The putative oxidoreductase YjmC from Alphaproteobacteria presents a chemically mixed site, where methionine, leucine and isoleucine side chains lie among acidic loops and basic helical residues. A binder must cover nonpolar surface while compensating any charged groups that it shields from water. Every structure and outcome described here is computed, and none rests on a binding measurement.

Target sequence: MNTSQTVSPEFPIDENAIRIPYDKLKEFMGQVFKATGLPDDDAEKLAQAMADGDLLGKDSHGCIRVPMYINRIKGGAINKTPDIRITKKTSAMALVDGDNGMGHLVARFSMELAMDMASENGISWVGLQHSNHAGAAAVYASMATERDQIGIIACVGSANHAAPYGGSDILVGTNPIAVAIPTLDEPPVVIDMATTNSSLGKIMVKAMHNESMPEGWVIDDNGKPITDSKLADDGILTHIGGAKGFGLSMVIGFLAGTLNGAAFGSDVVHIGEDPHTETNTGQFIMALDVAHFMDPKEFKANVDRISREMVNSARLPGVDEIRMPGTNSFRIYNDRKANGIPITAPLLKRLNDAADEVNVPKLV

Starting 70-residue minibinder: MSKEEAEKLIERLVFMIQSLPYANLRKVKKMVDKLSPEERKELIEKLKKDDIVKILIEAGFFSFLHKDLN

The predicted pose of the binder on its target:
Amino acid sequence: MNTSQTVSPEFPIDENAIRIPYDKLKEFMGQVFKATGLPDDDAEKLAQAMADGDLLGKDSHGCIRVPMYINRIKGGAINKTPDIRITKKTSAMALVDGDNGMGHLVARFSMELAMDMASENGISWVGLQHSNHAGAAAVYASMATERDQIGIIACVGSANHAAPYGGSDILVGTNPIAVAIPTLDEPPVVIDMATTNSSLGKIMVKAMHNESMPEGWVIDDNGKPITDSKLADDGILTHIGGAKGFGLSMVIGFLAGTLNGAAFGSDVVHIGEDPHTETNTGQFIMALDVAHFMDPKEFKANVDRISREMVNSARLPGVDEIRMPGTNSFRIYNDRKANGIPITAPLLKRLNDAADEVNVPKLV
Amino acid sequence: MSKEEAEKLIERLVFMIQSLPYANLRKVKKMVDKLSPEERKELIEKLKKDDIVKILIEAGFFSFLHKDLN
């Protein structure tokens, strides 16, 4: 039997979901965003980045976002015709001004720049300012592995959900980091993780299934655990490893936000606050060119060897499989690329309503 | 609060809640507290037009929406 079938995607697959071919979903979203006034090439790139997030099982960052992005574009929070440009550049670093464009476009531009710089100089650091929410961070980090490079992206969260460790004032977001390592024959090694223990999306899934949350995900203003997923609306997300995750989150905030002149802390404007206010979202991106360090084929073979050693090692009782980071998303990607993206009836209605709003053909 | 102010607040709340999972739930809760029971019923009916939000409401996730409506 195929034990490589999808482990849990971010949202559980409804048995009544229909499978929409990747190309059809991508073309649909491209038509929608063209109708909002994005240039044709930009709309196609945005749709591809969003659909790639759906392929990876990053369901909260894919097509479910279509109505929110339409509203933010129409409301003026997002510049639909940005002039994305490099404002500072050395051999090792660049600063990119996203001109308040879609974060997907700014991040793709910046990762391509970082990869070109790394090919030339061995490594690169690209800071992003005046950006927006970029969707699934692994999409951009994974671009580098196709060129035998290591890709890195970290973001200031687009909404604050957590407090400083030991505090109760919500001043910090999920501040994610993604890193992709090239491999030879094994699944790509990819992390794409928040620095918080949970997310509002995971809590909503627990609520939909009438399930409690593990202790440690959410606390109240007195530091007491909240395990009832229906009561999380008063909660504070906790950091991975307590003070350690808070420390990681702060460093990401300074590197992705403050260093780039972008928002962090109380300066963060929630992307869900209103459709009119610009966010000045920050990210940083790195590429490391393996060839400047060692032979890329040798590196990838050694990554494969070590990865196999980890997954074939002795397991604790009750553990069915040890997986490298990224294996679950790789399995989801292959399934969805071949068999289509699962779209539940509620999500389909949401997408078709968005199509009606912008006067383009429905998805189905 | 005037009728016009309530209508603007309802429109903003619909946008904020539909922005899943990026809703600022603490702020939403405080804003909902400003609505009368009748205005809150109007908000709920508008929210239920989005079937994903409807499922979450019926699962009890946004329990503050039903405060004082029992």

Each variant is built from and compared with the template, the best design at that point, which is initially the starting minibinder.

The first variant combines p.Leu20Phe, p.Tyr22Phe and p.Leu56Asn. In the binder loop after helix 1, Leu20 rests against target Met204, while Tyr22 contacts target Arg65 and Ile271 and hydrogen-bonds to His133. Leu56, in binder helix 4, covers target Met204 and Met208. Computed binding drops sharply. No reliable bound arrangement emerges, so the new contacts are unknown. A polar asparagine probably suits two methionines poorly, but the added bulk at position 20 or the missing hydroxyl at position 22 could also contribute.

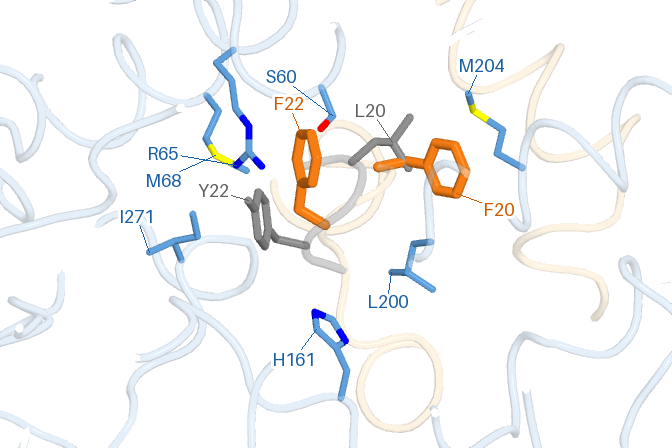
Binder edits p.Tyr22Phe and p.Leu20Phe near target Arg65, Met204 and Ile271, with old side chains in gray, new ones in orange and target residues in blue. Each close-up shows one of several predicted models, with close polar atoms joined by dashes; the discussion ignores those that don't recur across predictions.

The next variant carries p.Gln18Met, p.Leu20Lys and p.Phe61Tyr. Gln18, in binder helix 1, forms a backbone hydrogen bond with target Arg350. Leu20 meets target Met204, and the loop residue Phe61 lies on target Ile203, Met204 and Ala207. Predicted binding is reduced. Met18 and Lys20 only graze the former partners, Tyr61 retains just Ala207, and binder Tyr22 and Leu25 lose target His133 and Leu200, respectively. Added polarity beside a nonpolar patch is a plausible cause, although the edits cannot be separated.

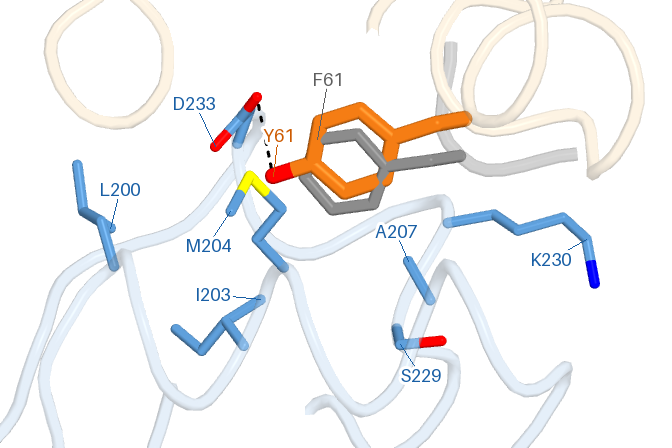
Binder edit p.Phe61Tyr beside target Ile203, Met204 and Ala207.

In binder helix 3, p.Lys49Trp replaces a lysine that makes a backbone hydrogen bond with target Lys349. The result is a large fall in computed binding, and the complex cannot be modelled with confidence. Tryptophan could in principle make the same backbone bond, so that contact does not explain the loss. The bulky ring may instead disturb the binder's local structure.

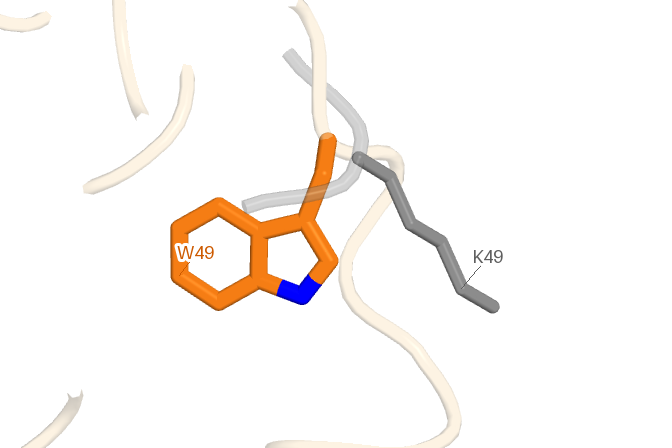
Binder edit p.Lys49Trp, with no target residue near enough to draw.

The edit p.Arg26Gln removes a charge from binder helix 2, where the arginine lies against target Ile170, forms a salt bridge with Asp221 and hydrogen-bonds to the Asp234 backbone. Predicted binding is essentially unchanged, and the starting design remains the template. Gln26 only brushes Ile170 and Asp234, while binder Ser19 and Tyr22 gain contacts with target Gly272. These gains may offset the loss, or the salt bridge may be worth little in competition with water.

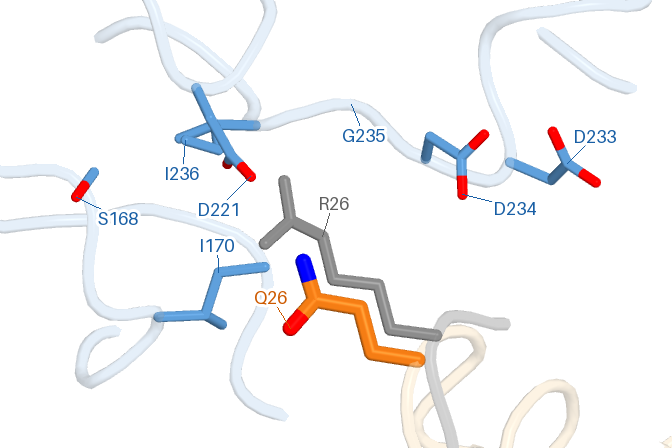
Binder edit p.Arg26Gln among target Ile170, Asp221 and Asp234.

With p.Tyr22Asp, a short acidic side chain replaces the loop tyrosine that contacts target Arg65, His133 and Ile271. Computed binding goes up, and this variant becomes the template. Asp22 gives up His133 but keeps Ile271 and forms a salt bridge with Arg65. Nearby, binder Ser19 gains target Gly272 and binder Met16 loses target Glu273. The likely explanation is that a carboxylate complements the positive arginine better than an aromatic ring does.

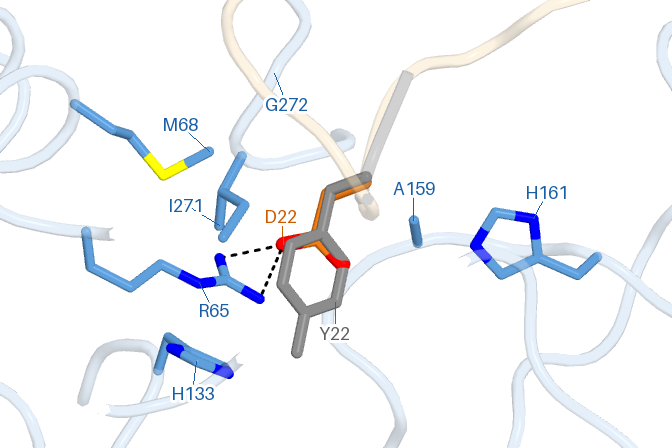
Binder edit p.Tyr22Asp with target Arg65, His133 and Ile271.

On this template, p.Arg26Met, p.Phe61Asn and p.Phe64Tyr are introduced together. Arg26 engages target Ile170, Asp221 and Asp234, Phe61 covers target Met204 and Ala207, and Phe64, in helix 5, leans on target Asp233. Predicted binding is greatly reduced. All three new residues make only glancing contact with the target. Because position 26 tolerates glutamine, losing the ring at position 61 is a likelier cause than losing the arginine, though no edit is isolated here.

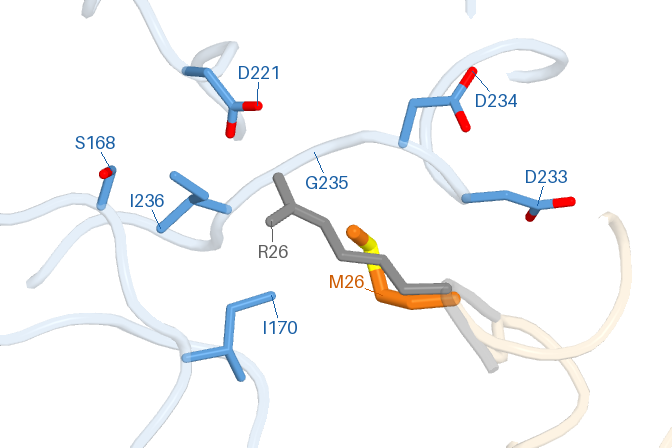
Binder edit p.Arg26Met near target Ile170, Asp221, Asp233 and Asp234.

Another variant joins p.Gln18Thr, p.Pro21Glu and p.Lys34Glu. In the template, Gln18 scarcely reaches target Arg350, the loop residue Pro21 sits on target Leu200, and Lys34, in helix 2, has no stable target contact. Predicted binding is improved, and all three edits are carried forward. Thr18 restores the backbone hydrogen bond to Arg350, while Glu34 remains without a steady partner. Glu21 keeps Leu200, forms a salt bridge with target Arg65, hydrogen-bonds to Ser60 and makes backbone-mediated hydrogen bonds with His161 and Gly201. Binder Leu20 shifts from target Met204 to Ile64. The polar network around Glu21 is an attractive explanation, but the gain belongs to the three edits jointly.

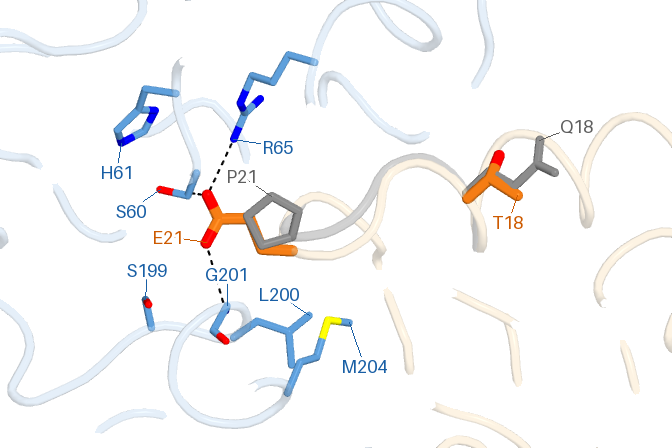
Binder edits p.Pro21Glu and p.Gln18Thr with target Ser60, Arg65, Leu200 and Gly201.

Further along the same loop, p.Asn24Ser shortens a residue that touches target His270. Computed binding stays about level, and the edit is not retained. Ser24 makes a backbone hydrogen bond with target Glu273, and binder Asp22 gains one with target Gly272. However, binder Glu21 loses its bonds to target Ser60 and Arg65, and binder Arg12 loses its salt bridge to Glu273. The gains and losses may roughly cancel.

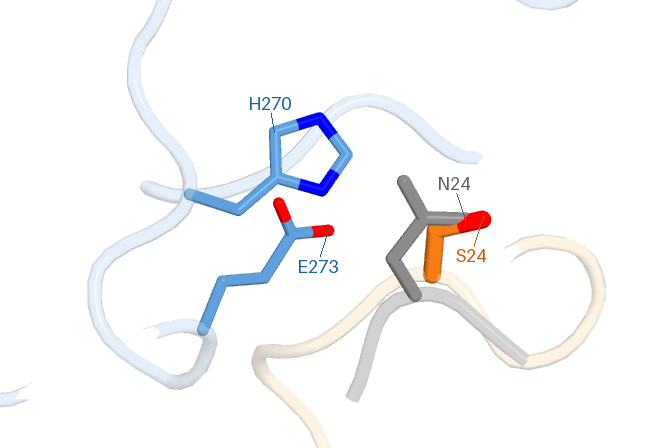
Binder edit p.Asn24Ser beside target His270 and Glu273.

The edits p.Met16His, p.Asn24His and p.Gly60Tyr each introduce a ring. Met16, in helix 1, contacts target Glu273, Asn24 contacts target His270, and the loop residue Gly60 lightly touches target Lys230. Computed binding goes down steeply, leaving no dependable model of the complex. Glycine permits backbone shapes that tyrosine disfavors, so loop strain is possible, but either histidine could also be responsible.

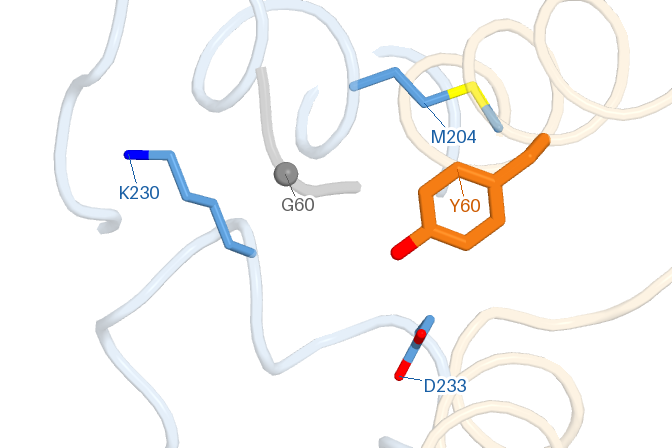
Binder edit p.Gly60Tyr, laid onto the template's pose, near target Met204, Lys230 and Asp233.

A further combination is p.Phe15His, p.Leu56Lys and p.Phe62Ile. Phe15, in helix 1, spreads across target Met68, Asn71, Arg72 and the loop from Gly272 to Pro275. Leu56 covers target Met204 and Met208, and the binder loop residue Phe62 also meets Met204. A large reduction in predicted binding follows, and the binder's placement becomes uncertain. Loss of hydrophobic cover is the likely reason. Both variants with a polar residue at position 56 fare badly, although each contains other edits.

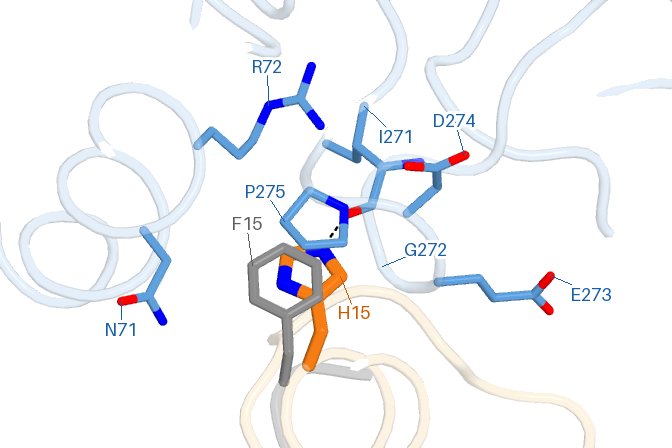
Binder edit p.Phe15His with target Asn71, Arg72, Glu273 and Pro275.

In binder helix 4, p.Asp51Glu lengthens an acidic side chain lying against target Pro346 and Lys349. Predicted binding shows no clear change, so the template keeps Asp51. Glu51 touches the same residues, suggesting that the extra methylene fits but adds nothing useful.

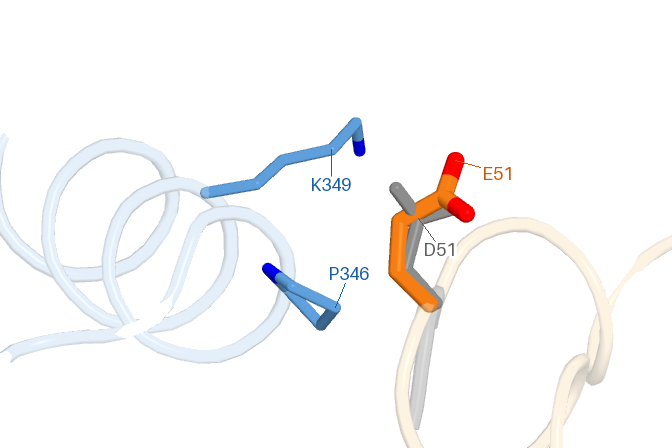
Binder edit p.Asp51Glu next to target Pro346 and Lys349.

The edit p.Lys41Arg exchanges basic residues at a helix 3 position without persistent target contact. Computed binding holds roughly steady, and the template stands. Arg41 also finds no lasting partner, consistent with a conservative change outside the interface.

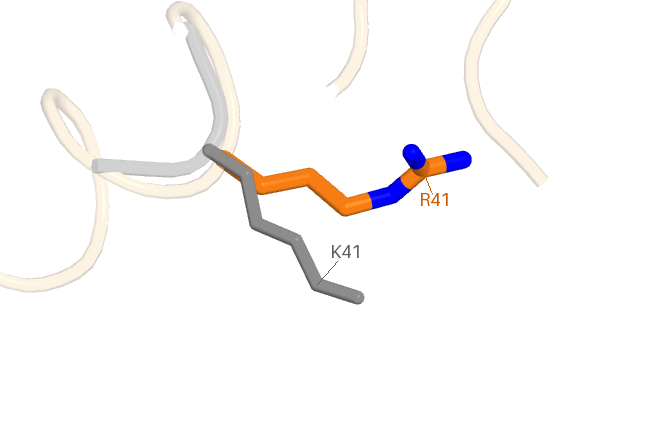
Binder edit p.Lys41Arg, with no target residue within drawing range.

In the loop before helix 4, p.Asp50Asn neutralizes an aspartate that forms a salt bridge with target Arg350. Computed binding goes down, and the edit is discarded. Asn50 hardly contacts Arg350, and binder Thr18 loses its hydrogen bond to that arginine. Binder Leu20 also leaves target Ile64, and binder Glu21 loses its hydrogen bond to target Gly201. New contacts with target Met208 and Asp233 do not compensate. Since asparagine is nearly the size of aspartate, the negative charge appears to be what matters.

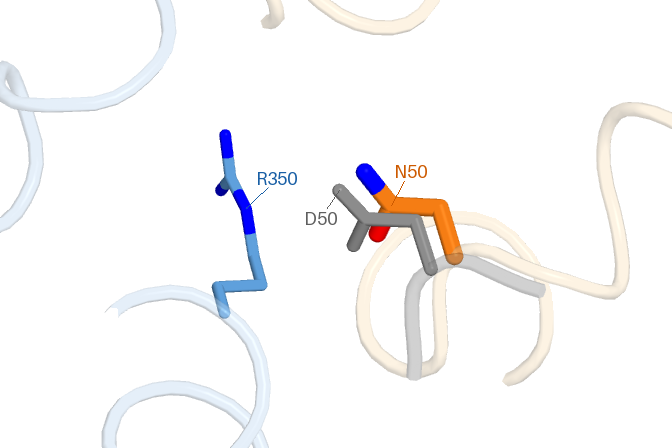
Binder edit p.Asp50Asn beside target Arg350.

In helix 3, p.Glu39Asp shortens an acidic residue that has no regular contact with the target. Predicted binding is about the same, and the edit is not adopted. Asp39 likewise lacks a stable partner, which probably explains the tolerance, and a new contact between binder Asp22 and target Met68 brings no evident benefit.

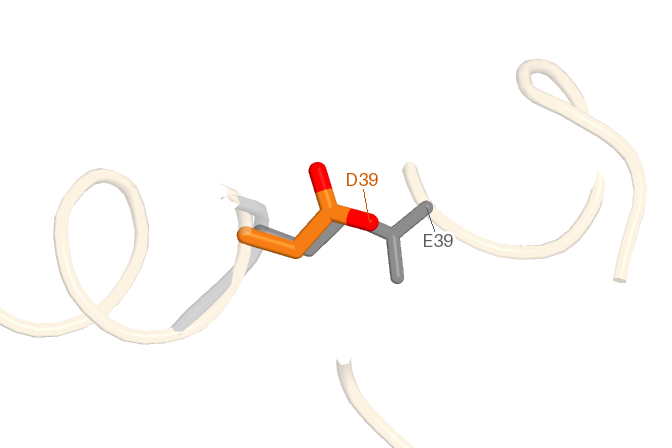
Binder edit p.Glu39Asp, with no target residue close enough to show.

The best design overall carries p.Gln18Thr, p.Pro21Glu, p.Tyr22Asp and p.Lys34Glu. Its predicted binding is greatly improved over the start, and its interface is modelled with confidence.

Final sequence: MSKEEAEKLIERLVFMITSLEDANLRKVKKMVDELSPEERKELIEKLKKDDIVKILIEAGFFSFLHKDLN

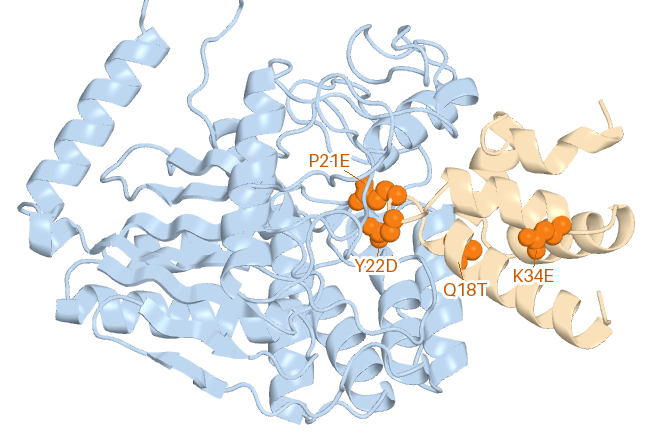
The final complex, with the target in pale blue, the binder in pale orange and side chains that differ from the start as orange spheres.

The predictions favor acidic side chains facing target Arg65 and Arg350. Single edits support aspartate at binder positions 22 and 50, while glutamate at position 21 is supported as part of a combination. They also favor keeping hydrophobic cover, with binder Leu56, Phe61 and Phe62 around target Met204, binder Leu20 on target Ile64, and binder Phe15 between target Met68 and Pro275, although that evidence comes from combined edits. The modelled interface tolerates glutamine at binder position 26, serine at 24 and conservative exchanges at 39, 41 and 51, without gain. The predictions argue against neutralizing position 50, placing tryptophan at position 49, or putting polar side chains against the target's methionine patch.